The target is a bacterial 2-dehydro-3-deoxy-phosphogluconate aldolase, an enzyme of sugar breakdown.

Target sequence: MSTVTEKISTLGVVPVVVLEDAKDAAPLAKALVEGGLPCAEVTFRTDAAEESIKIMTSEYPDMFVGAGTVLTIEQVDRAVAAGAKFIVSPGFDPEIVDYCLSKEIPVFPGCITPSEVAQAVKRGLKVVKFFPAEQFGGVATIKAMAAPYVGLKFMPTGGVSAKNLESYLSCDKIVACGGSWMVKGDLVKAGKFDEIKAMTEEAVKLVAEIRNK

Starting minibinder, 92 residues: DEALAAFIRFLRENNEDGELDDEFFEWVEYRAQKYPKYFEAFLKFFGLEDLAASGEPPPPPSPYSANEYARALVQFFVAAEDGDDAVLELAS

Predicted complex (target, then binder):
């Protein structure tokens, strides 16, 4: 396992963040770090993503920040220059994956089909994002898909919350889960960073409880 | 297009438990643009052709929940990614 994968596995949950305005990056990062989860996947859905990553990584140099919804090589380069430690794409795109590998940039392509998983395995990837997890059968589908790929691990995202986190993290094929329940856009827009921090603390406690069993 | 936008609006408005987030809607847009015939087949199979003509979501009460439509659409896009044309016949 790479150092990036080991850090993700230790954290257990990766907050998936959509920021409309980069002004919210610092207070959001503060809430996550103080809540005990110094990690975020900041999606390139909005024009605020690059600046938000830069703010988070400069104010919290030890925070583990990655970029999500990366669709082009130019976005990979912008994200890395801003301080992103990993790249997530919405599907398996060989151009993005091969570029990241050539630059030794950690990449977690979104895979939903055996064909996409096979392409990732052929390239030596040990972890793939499984998205959309709940909409495609959740833990049961992951177990079935993992069976032919002994060394492969999954990071499910999509419909994961505190209610089902244990069922996912109890599976030995799952290194961590992506989720947005503690960082929903309405909480951010309303400035409810104390609530975000409290939900983050609850998520960290839940991961610890699951992992100590 | 207008049908895709109308369908996304329907999912957002009927996302009762918040299971379908912005990342899911972005994924749907990504796959529908890549596989427009499969999205059209999905609309036809579920009797949603009026979305393509009017841009209006299905009227309540819908026969399926937003989560049920979402899960079915994922199956159509999985078939598309695998090159499985069977779902196109279902819509014919």
């Amino acid at each position: 396992m790479s150092t990036v994968t080991e850090k993700i596995s230790t954290l257990g949950v990766v907050p998936v963040v959509v920021l409309e305005d980069a002004k919210d990056a610092a207070p959001l990062a503060k809430a996550l770090v103080e809540g005990g989860l110094p990690c975020a996947e900041v999606t390139f859905r909005t024009d605020a993503a690059e600046e938000s990553i830069k703010i988070m990584t400069s104010e919290y140099p030890d925070m583990f920040v990655g970029a999500g919804t990366v669709l082009t090589i130019e976005q990979v380069d912008r994200a890395v220059a801003a301080g992103a430690k990993f790249i997530v794409s919405p599907g398996f795109d060989p151009e993005i994956v091969d570029y990241c590998l050539s630059k030794e940039i950690p990449v977690f392509p979104g895979c939903i089909t055996p064909s996409e998983v096979a392409q990732a395995v052929k390239r030596g990837l040990k972890v793939v994002k499984f998205f959309p997890a709940e909409q495609f059968g959740g833990v049961a589908t992951i177990k079935a898909m993992a069976a032919p790929y002994v060394g492969l691990k999954f990071m499910p995202t999509g419909g994961v919350s505190a209610k089902n986190l244990e069922s996912y993290l109890s599976c030995d094929k799952i290194v961590a889960c992506g989720g947005s329940w503690m960082v929903k856009g309405d909480l951010v827009k309303a400035g409810k960073f104390d609530e975000i921090k409290a939900m983050t603390e609850e998520a960290v406690k839940l991961v610890a409880e699951i992992r100590n069993k | 297009d207008e049908a895709l936008a109308a369908f996304i609006r329907f999912l957002r408005e009927n996302n009762e438990d918040g299971e379908l987030d912005d990342e899911f809607f972005e994924w749907v847009e990504y796959r529908a643009q890549k596989y427009p015939k499969y999205f059209e087949a999905f609309l036809k199979f579920f009797g949603l052709e009026d979305l393509a003509a009017s841009g209006e979501p299905p009227p309540p009460p819908s026969p399926y929940s937003a989560n049920e439509y979402a899960r079915a659409l994922v199956q159509f896009f999985v078939a598309a990614e695998d090159g499985d044309d069977a779902v196109l016949e279902l819509a014919s």

The site consists mostly of loops. There the target offers nonpolar surface at I112, F131, P132 and F136, hydroxyl groups at T69, T113, S115, T157 and S180, and charges at R45 and E116.

All structures and effects on binding here come from computation rather than experiment. Each step edits the incumbent, the best design so far, and is compared with it. Residues belong to the binder unless identified as the target's.

Step 1. What follows from W to N at position 27, in helix 2, and V to W at position 78, in helix 4? The starting design has no reliable placement on the target, so its contacts are unknown.

Prediction: The pair is predicted to impair binding. The variant cannot be placed either, and the removal of one large ring cannot be separated from the addition of another.

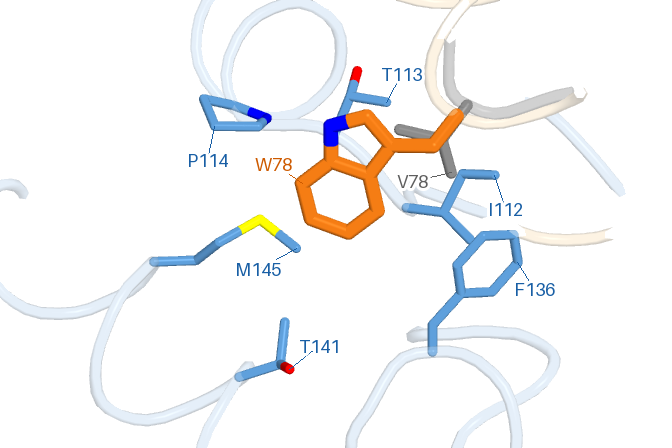
V to W at position 78 is shown with target I112, T113 and F136, with the old side chain gray, the new one orange and target residues blue. Dashes in these pictures mark polar contacts in a single prediction; only those that persist from model to model count as bonds in the text.

Step 2. How do F to I at position 24, in helix 2, and E to K at position 81, in helix 4, fare?

Prediction: Predicted affinity decreases. A ring is lost and a charge reversed, but no dependable pose links either to the result.

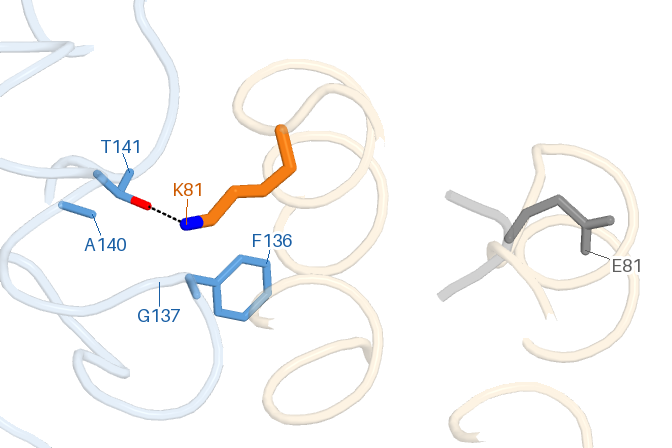
E to K at position 81 appears with target F136, A140 and T141, the old binder overlaid on the new pose.

Step 3. What if two acids are replaced, through D to Q at position 22, in helix 2, and E to H at position 81?

Prediction: This variant is predicted to bind more weakly. Its placement is uncertain, leaving the role of the lost charges open.

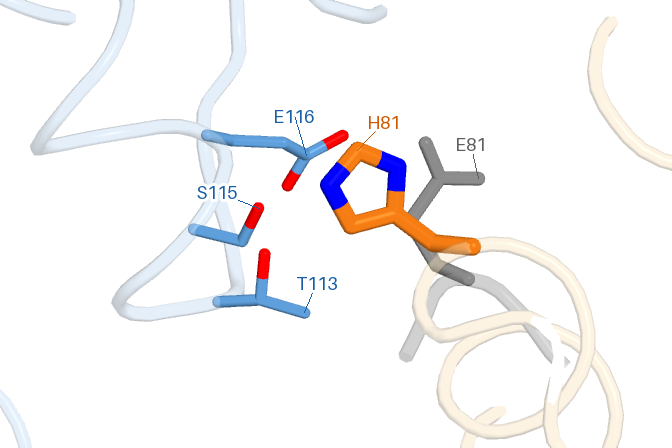
E to H at position 81 is drawn with target T113, S115 and E116.

Step 4. What comes of R to V at position 12, in helix 1, and V to R at position 78?

Prediction: The exchange is predicted to diminish binding. Valine suits helices less well than arginine, a possible cost at position 12, but there are no trustworthy contacts to consult.

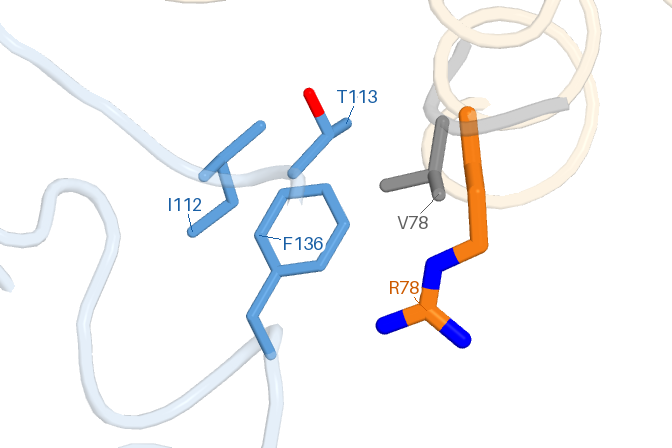
V to R at position 78 is shown with target I112, T113 and F136.

Step 5. What about V to D at position 78 with E to H at position 81?

Prediction: Predicted affinity decreases, still without a settled pose. Bulky, positive and negative replacements for V78 have all lost ground, hinting that a compact nonpolar residue fits there, although each came with another edit.

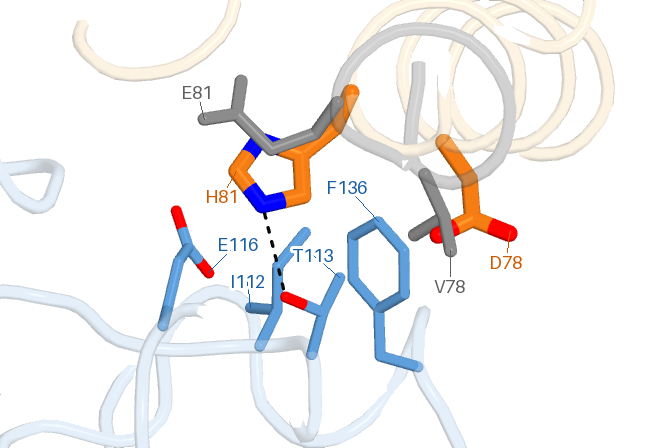
V to D at position 78 and E to H at position 81 appear with target I112, E116 and F136.

Step 6. How does the design respond to L to Y at position 20, in a loop, and Q to L at position 75, in helix 4?

Prediction: These edits are predicted to impair binding. The model is too uncertain to show what the new ring or the leucine meets.

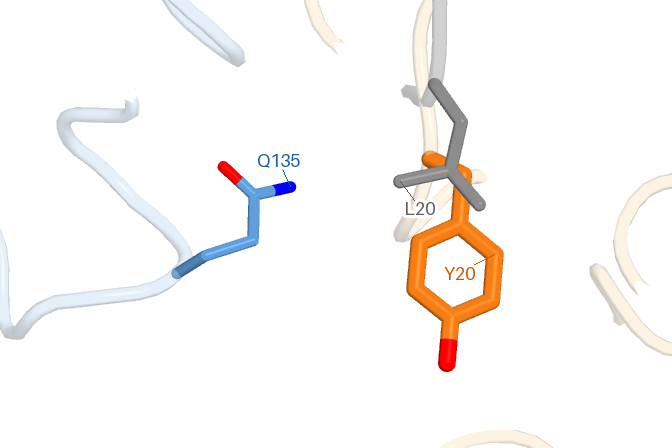
L to Y at position 20 is drawn with target Q135.

Step 7. What happens in helix 4 with V to I at position 74 and Q to E at position 75?

Prediction: The design is predicted to bind more weakly. The edits add one carbon and a negative charge, and no firm pose explains the loss.

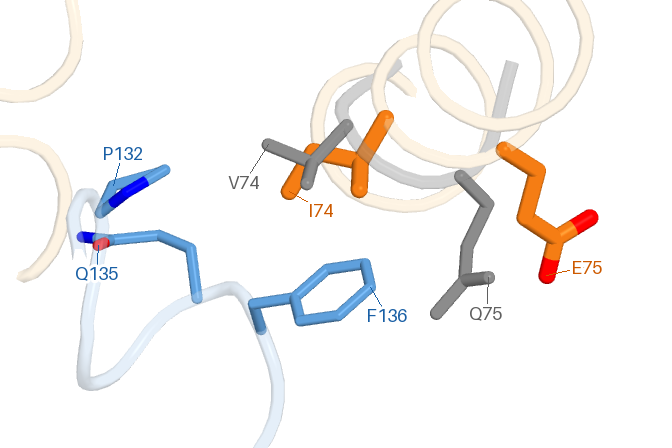
V to I at position 74 and Q to E at position 75 appear with target P132, Q135 and F136.

Step 8. What is the effect of E to P at position 19, in a loop, and W to F at position 27?

Prediction: Predicted affinity stays about level, and the incumbent remains. Proline restricts the backbone and phenylalanine offers a smaller ring, but the placement is still unresolved.

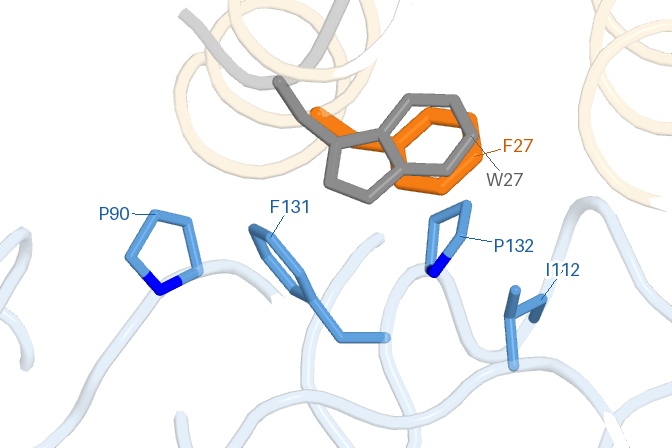
W to F at position 27 is shown with target I112, F131 and P132.

Step 9. What if two side chains shrink, through F to L at position 7, in helix 1, and L to A at position 51, in a loop?

Prediction: Predicted binding is essentially unchanged, so the starting design stays. Neither new residue keeps a consistent contact with the target, which may be why.

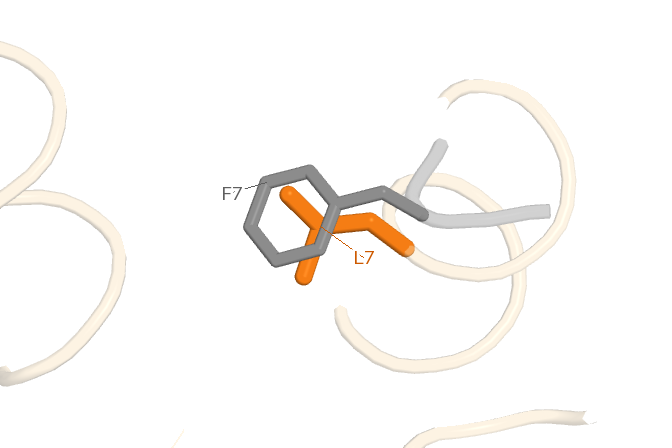
F to L at position 7 is shown, with no target residue near enough to draw.

Step 10. How do F to Y at position 24 and Y to L at position 64, in a loop, fare? Neither old residue has known contacts.

Prediction: The modelled interface improves, and both edits are carried forward. The binder now has a defined pose, with Y24 resting against target P132 and Q135, while L64 has no lasting target contact. Tyrosine plausibly suits this spot, offering a ring to the proline and a polar tip beside the glutamine, but an indirect contribution from L64 is possible.

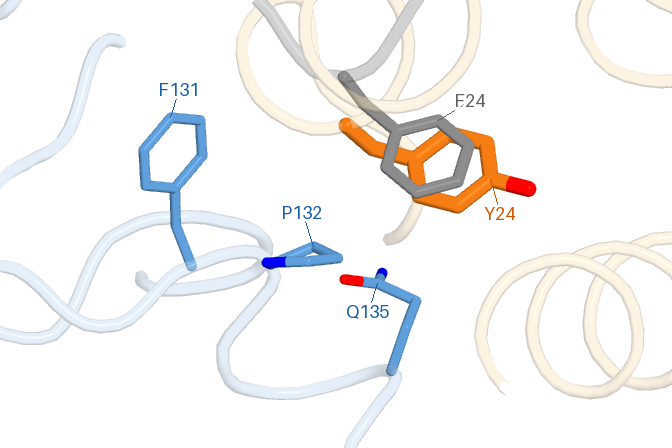
F to Y at position 24 is drawn with target F131, P132 and Q135.

Step 11. What follows from Y to H at position 24 and E to W at position 26, both in helix 2? Y24 touches target P132 and Q135, while E26 lies against target R45 and T69 and hydrogen bonds to the latter.

Prediction: Predicted affinity decreases sharply, and the edits are dropped. The pose becomes unreliable again. Histidine offers less packing surface, and tryptophan puts bulk where an acid met polar partners, so either could be responsible.

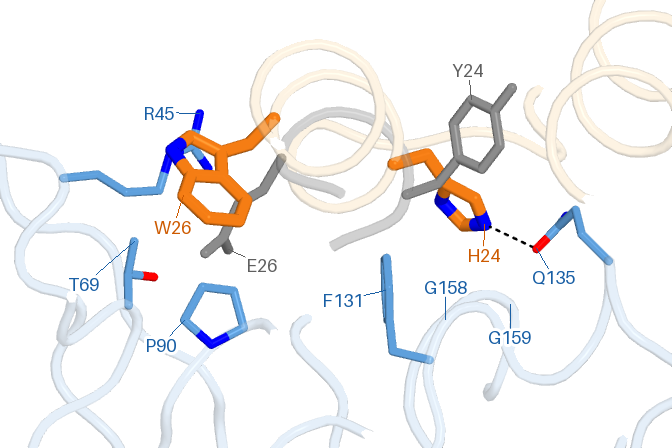
Y to H at position 24 and E to W at position 26 appear with target R45, T69 and Q135.

Step 12. What comes of E to Y at position 13, in helix 1, and W to F at position 27? E13 has no regular target partner. W27 sits against target I112, F131 and P132 and hydrogen bonds to the backbone of that F131.

Prediction: The pair is predicted to boost binding and joins the incumbent. F27 keeps all three packing partners without the hydrogen bond, and Y13 gains none. Elsewhere, the D22 backbone gains a hydrogen bond to target R45, Y30 meets target G91, and V78 meets target T113. The smaller ring may let the helices settle closer. However, it brought no gain in step 8, so the background or Y13 may matter too.

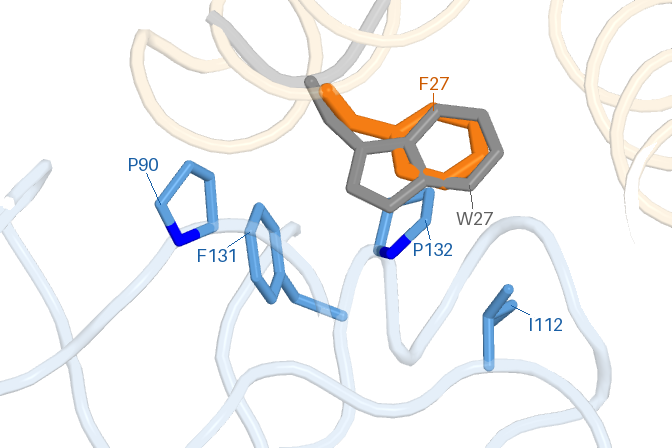
W to F at position 27 is shown with target P90, I112, F131 and P132.

Step 13. What about R to A at position 31, in helix 2, and E to R at position 81? R31 forms a salt bridge with target E116. E81 touches target T113 and E116, bringing two negative charges close.

Prediction: The variant is predicted to bind far more weakly and is set aside. It has no credible pose. Reversing the charge at 81 might relieve repulsion, but losing the R31 salt bridge may outweigh that. E81 may also be useful itself, since every pair replacing it has fared worse.

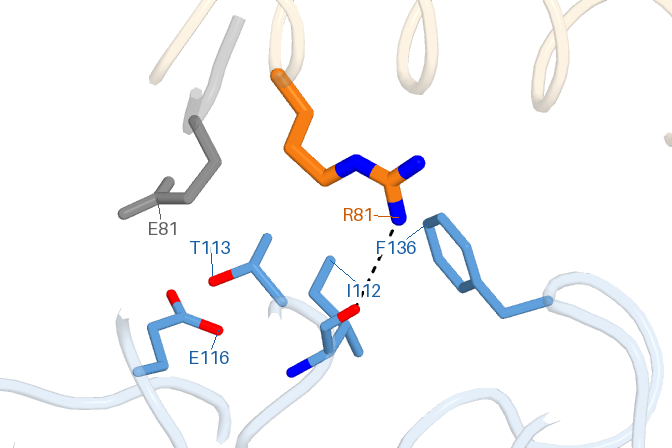
E to R at position 81 is drawn with target T113, E116 and F136.

Step 14. What happens with D to E at position 82, in helix 4, and E to R at position 89, in helix 5? D82 only grazes target T113 and S115, and E89 has no persistent target contact.

Prediction: Predicted affinity increases, and both edits are kept. E82 leans on target T113 and hydrogen bonds to target T113 and S115, including the serine's backbone. One extra methylene probably brings the acid within reach. R89 finds no steady partner, though its charge could act at a distance.

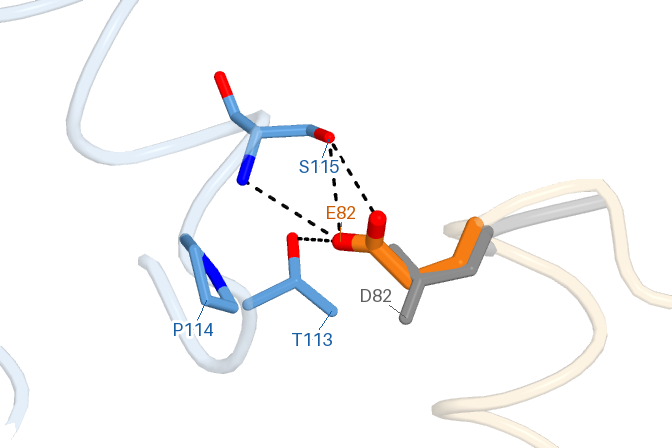
D to E at position 82 is shown with target T113, P114 and S115.

Step 15. How does the design respond to L to Y at position 20 and E to D at position 23, in helix 2? L20 contacts target Q135. E23 fits against target V16 and T157 and hydrogen bonds to target T157 and S180.

Prediction: The modelled interface deteriorates severely, and the incumbent stands. D23 touches target T157 and G158, trading its former hydrogen bonds for bonding to the glycine's backbone. Y20 merely brushes target Q135, and E19 loses its hydrogen bond to that residue. E26 exchanges target F131 for target P90, and V74 leaves target P132. The shorter acid probably cannot reach the hydroxyls, although Y20 also featured in the loss at step 6.

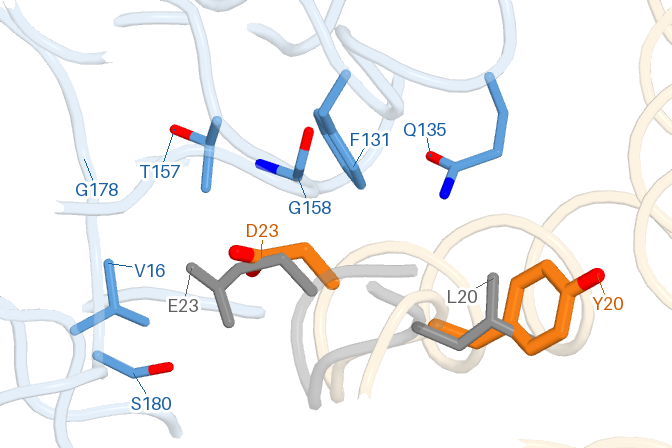
L to Y at position 20 and E to D at position 23 appear with target Q135, T157, G158 and S180.

Step 16. What is the effect of D to E at position 22 and R to K at position 71, in helix 4? The D22 backbone hydrogen bonds to target R45, and R71 lies against target Q135.

Prediction: The edits are predicted to improve binding and are retained. E22 keeps the backbone bond, adds a salt bridge to target R45 and reaches target V18. K71 still contacts target Q135, while E19 loses its hydrogen bond there. The longer acid is the likelier source of the gain, though it is not tested alone.

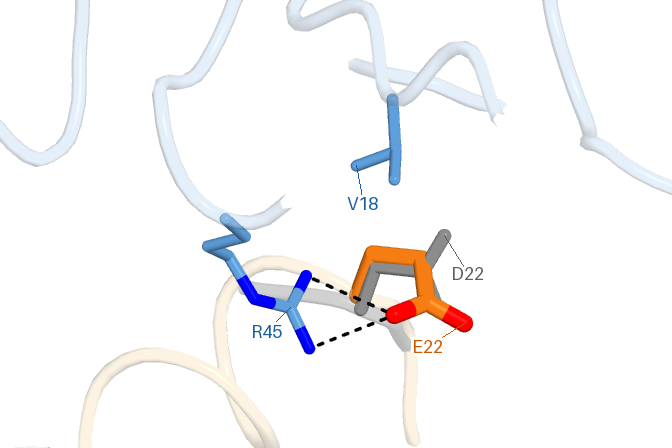
D to E at position 22 is drawn with target V18 and R45.

The best design combines the edits of steps 10, 12, 14 and 16. It has a confidently modelled interface and is predicted to bind far more tightly than the start.

Final sequence: DEALAAFIRFLRYNNEDGELDEEYFEFVEYRAQKYPKYFEAFLKFFGLEDLAASGEPPPPPSPLSANEYAKALVQFFVAAEEGDDAVLRLAS

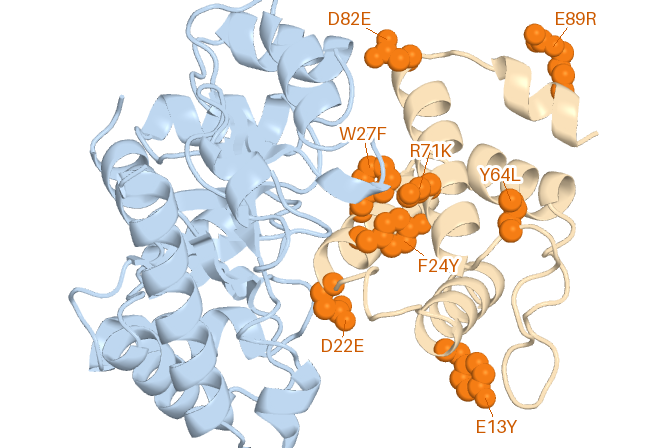
The final complex shows the target in pale blue and the binder in pale orange, with side chains that differ from the start as orange spheres.

The predictions favor an interface carried by helices 2 and 4. Its center uses aromatic rings: Y24 against target P132 and Q135, F27 against target I112, F131 and P132, and Y30 against target L71, P90 and G91. Compact nonpolar V74 and V78 cover target F136.

Around that center, the predictions favor glutamates long enough to reach their partners: E22 to target R45, E23 to target T157 and S180, E26 to target T69, and E82 to target T113 and S115. E29 also pairs with target R45, and positive R31 with target E116.

Because the edits come in pairs, the cautions are tentative. The predictions disfavor shortening E23, putting tyrosine at 20, isoleucine or histidine at 24 or tryptophan at 26, removing R31, adding bulk or charge at 78, and replacing E81 with lysine, histidine or arginine.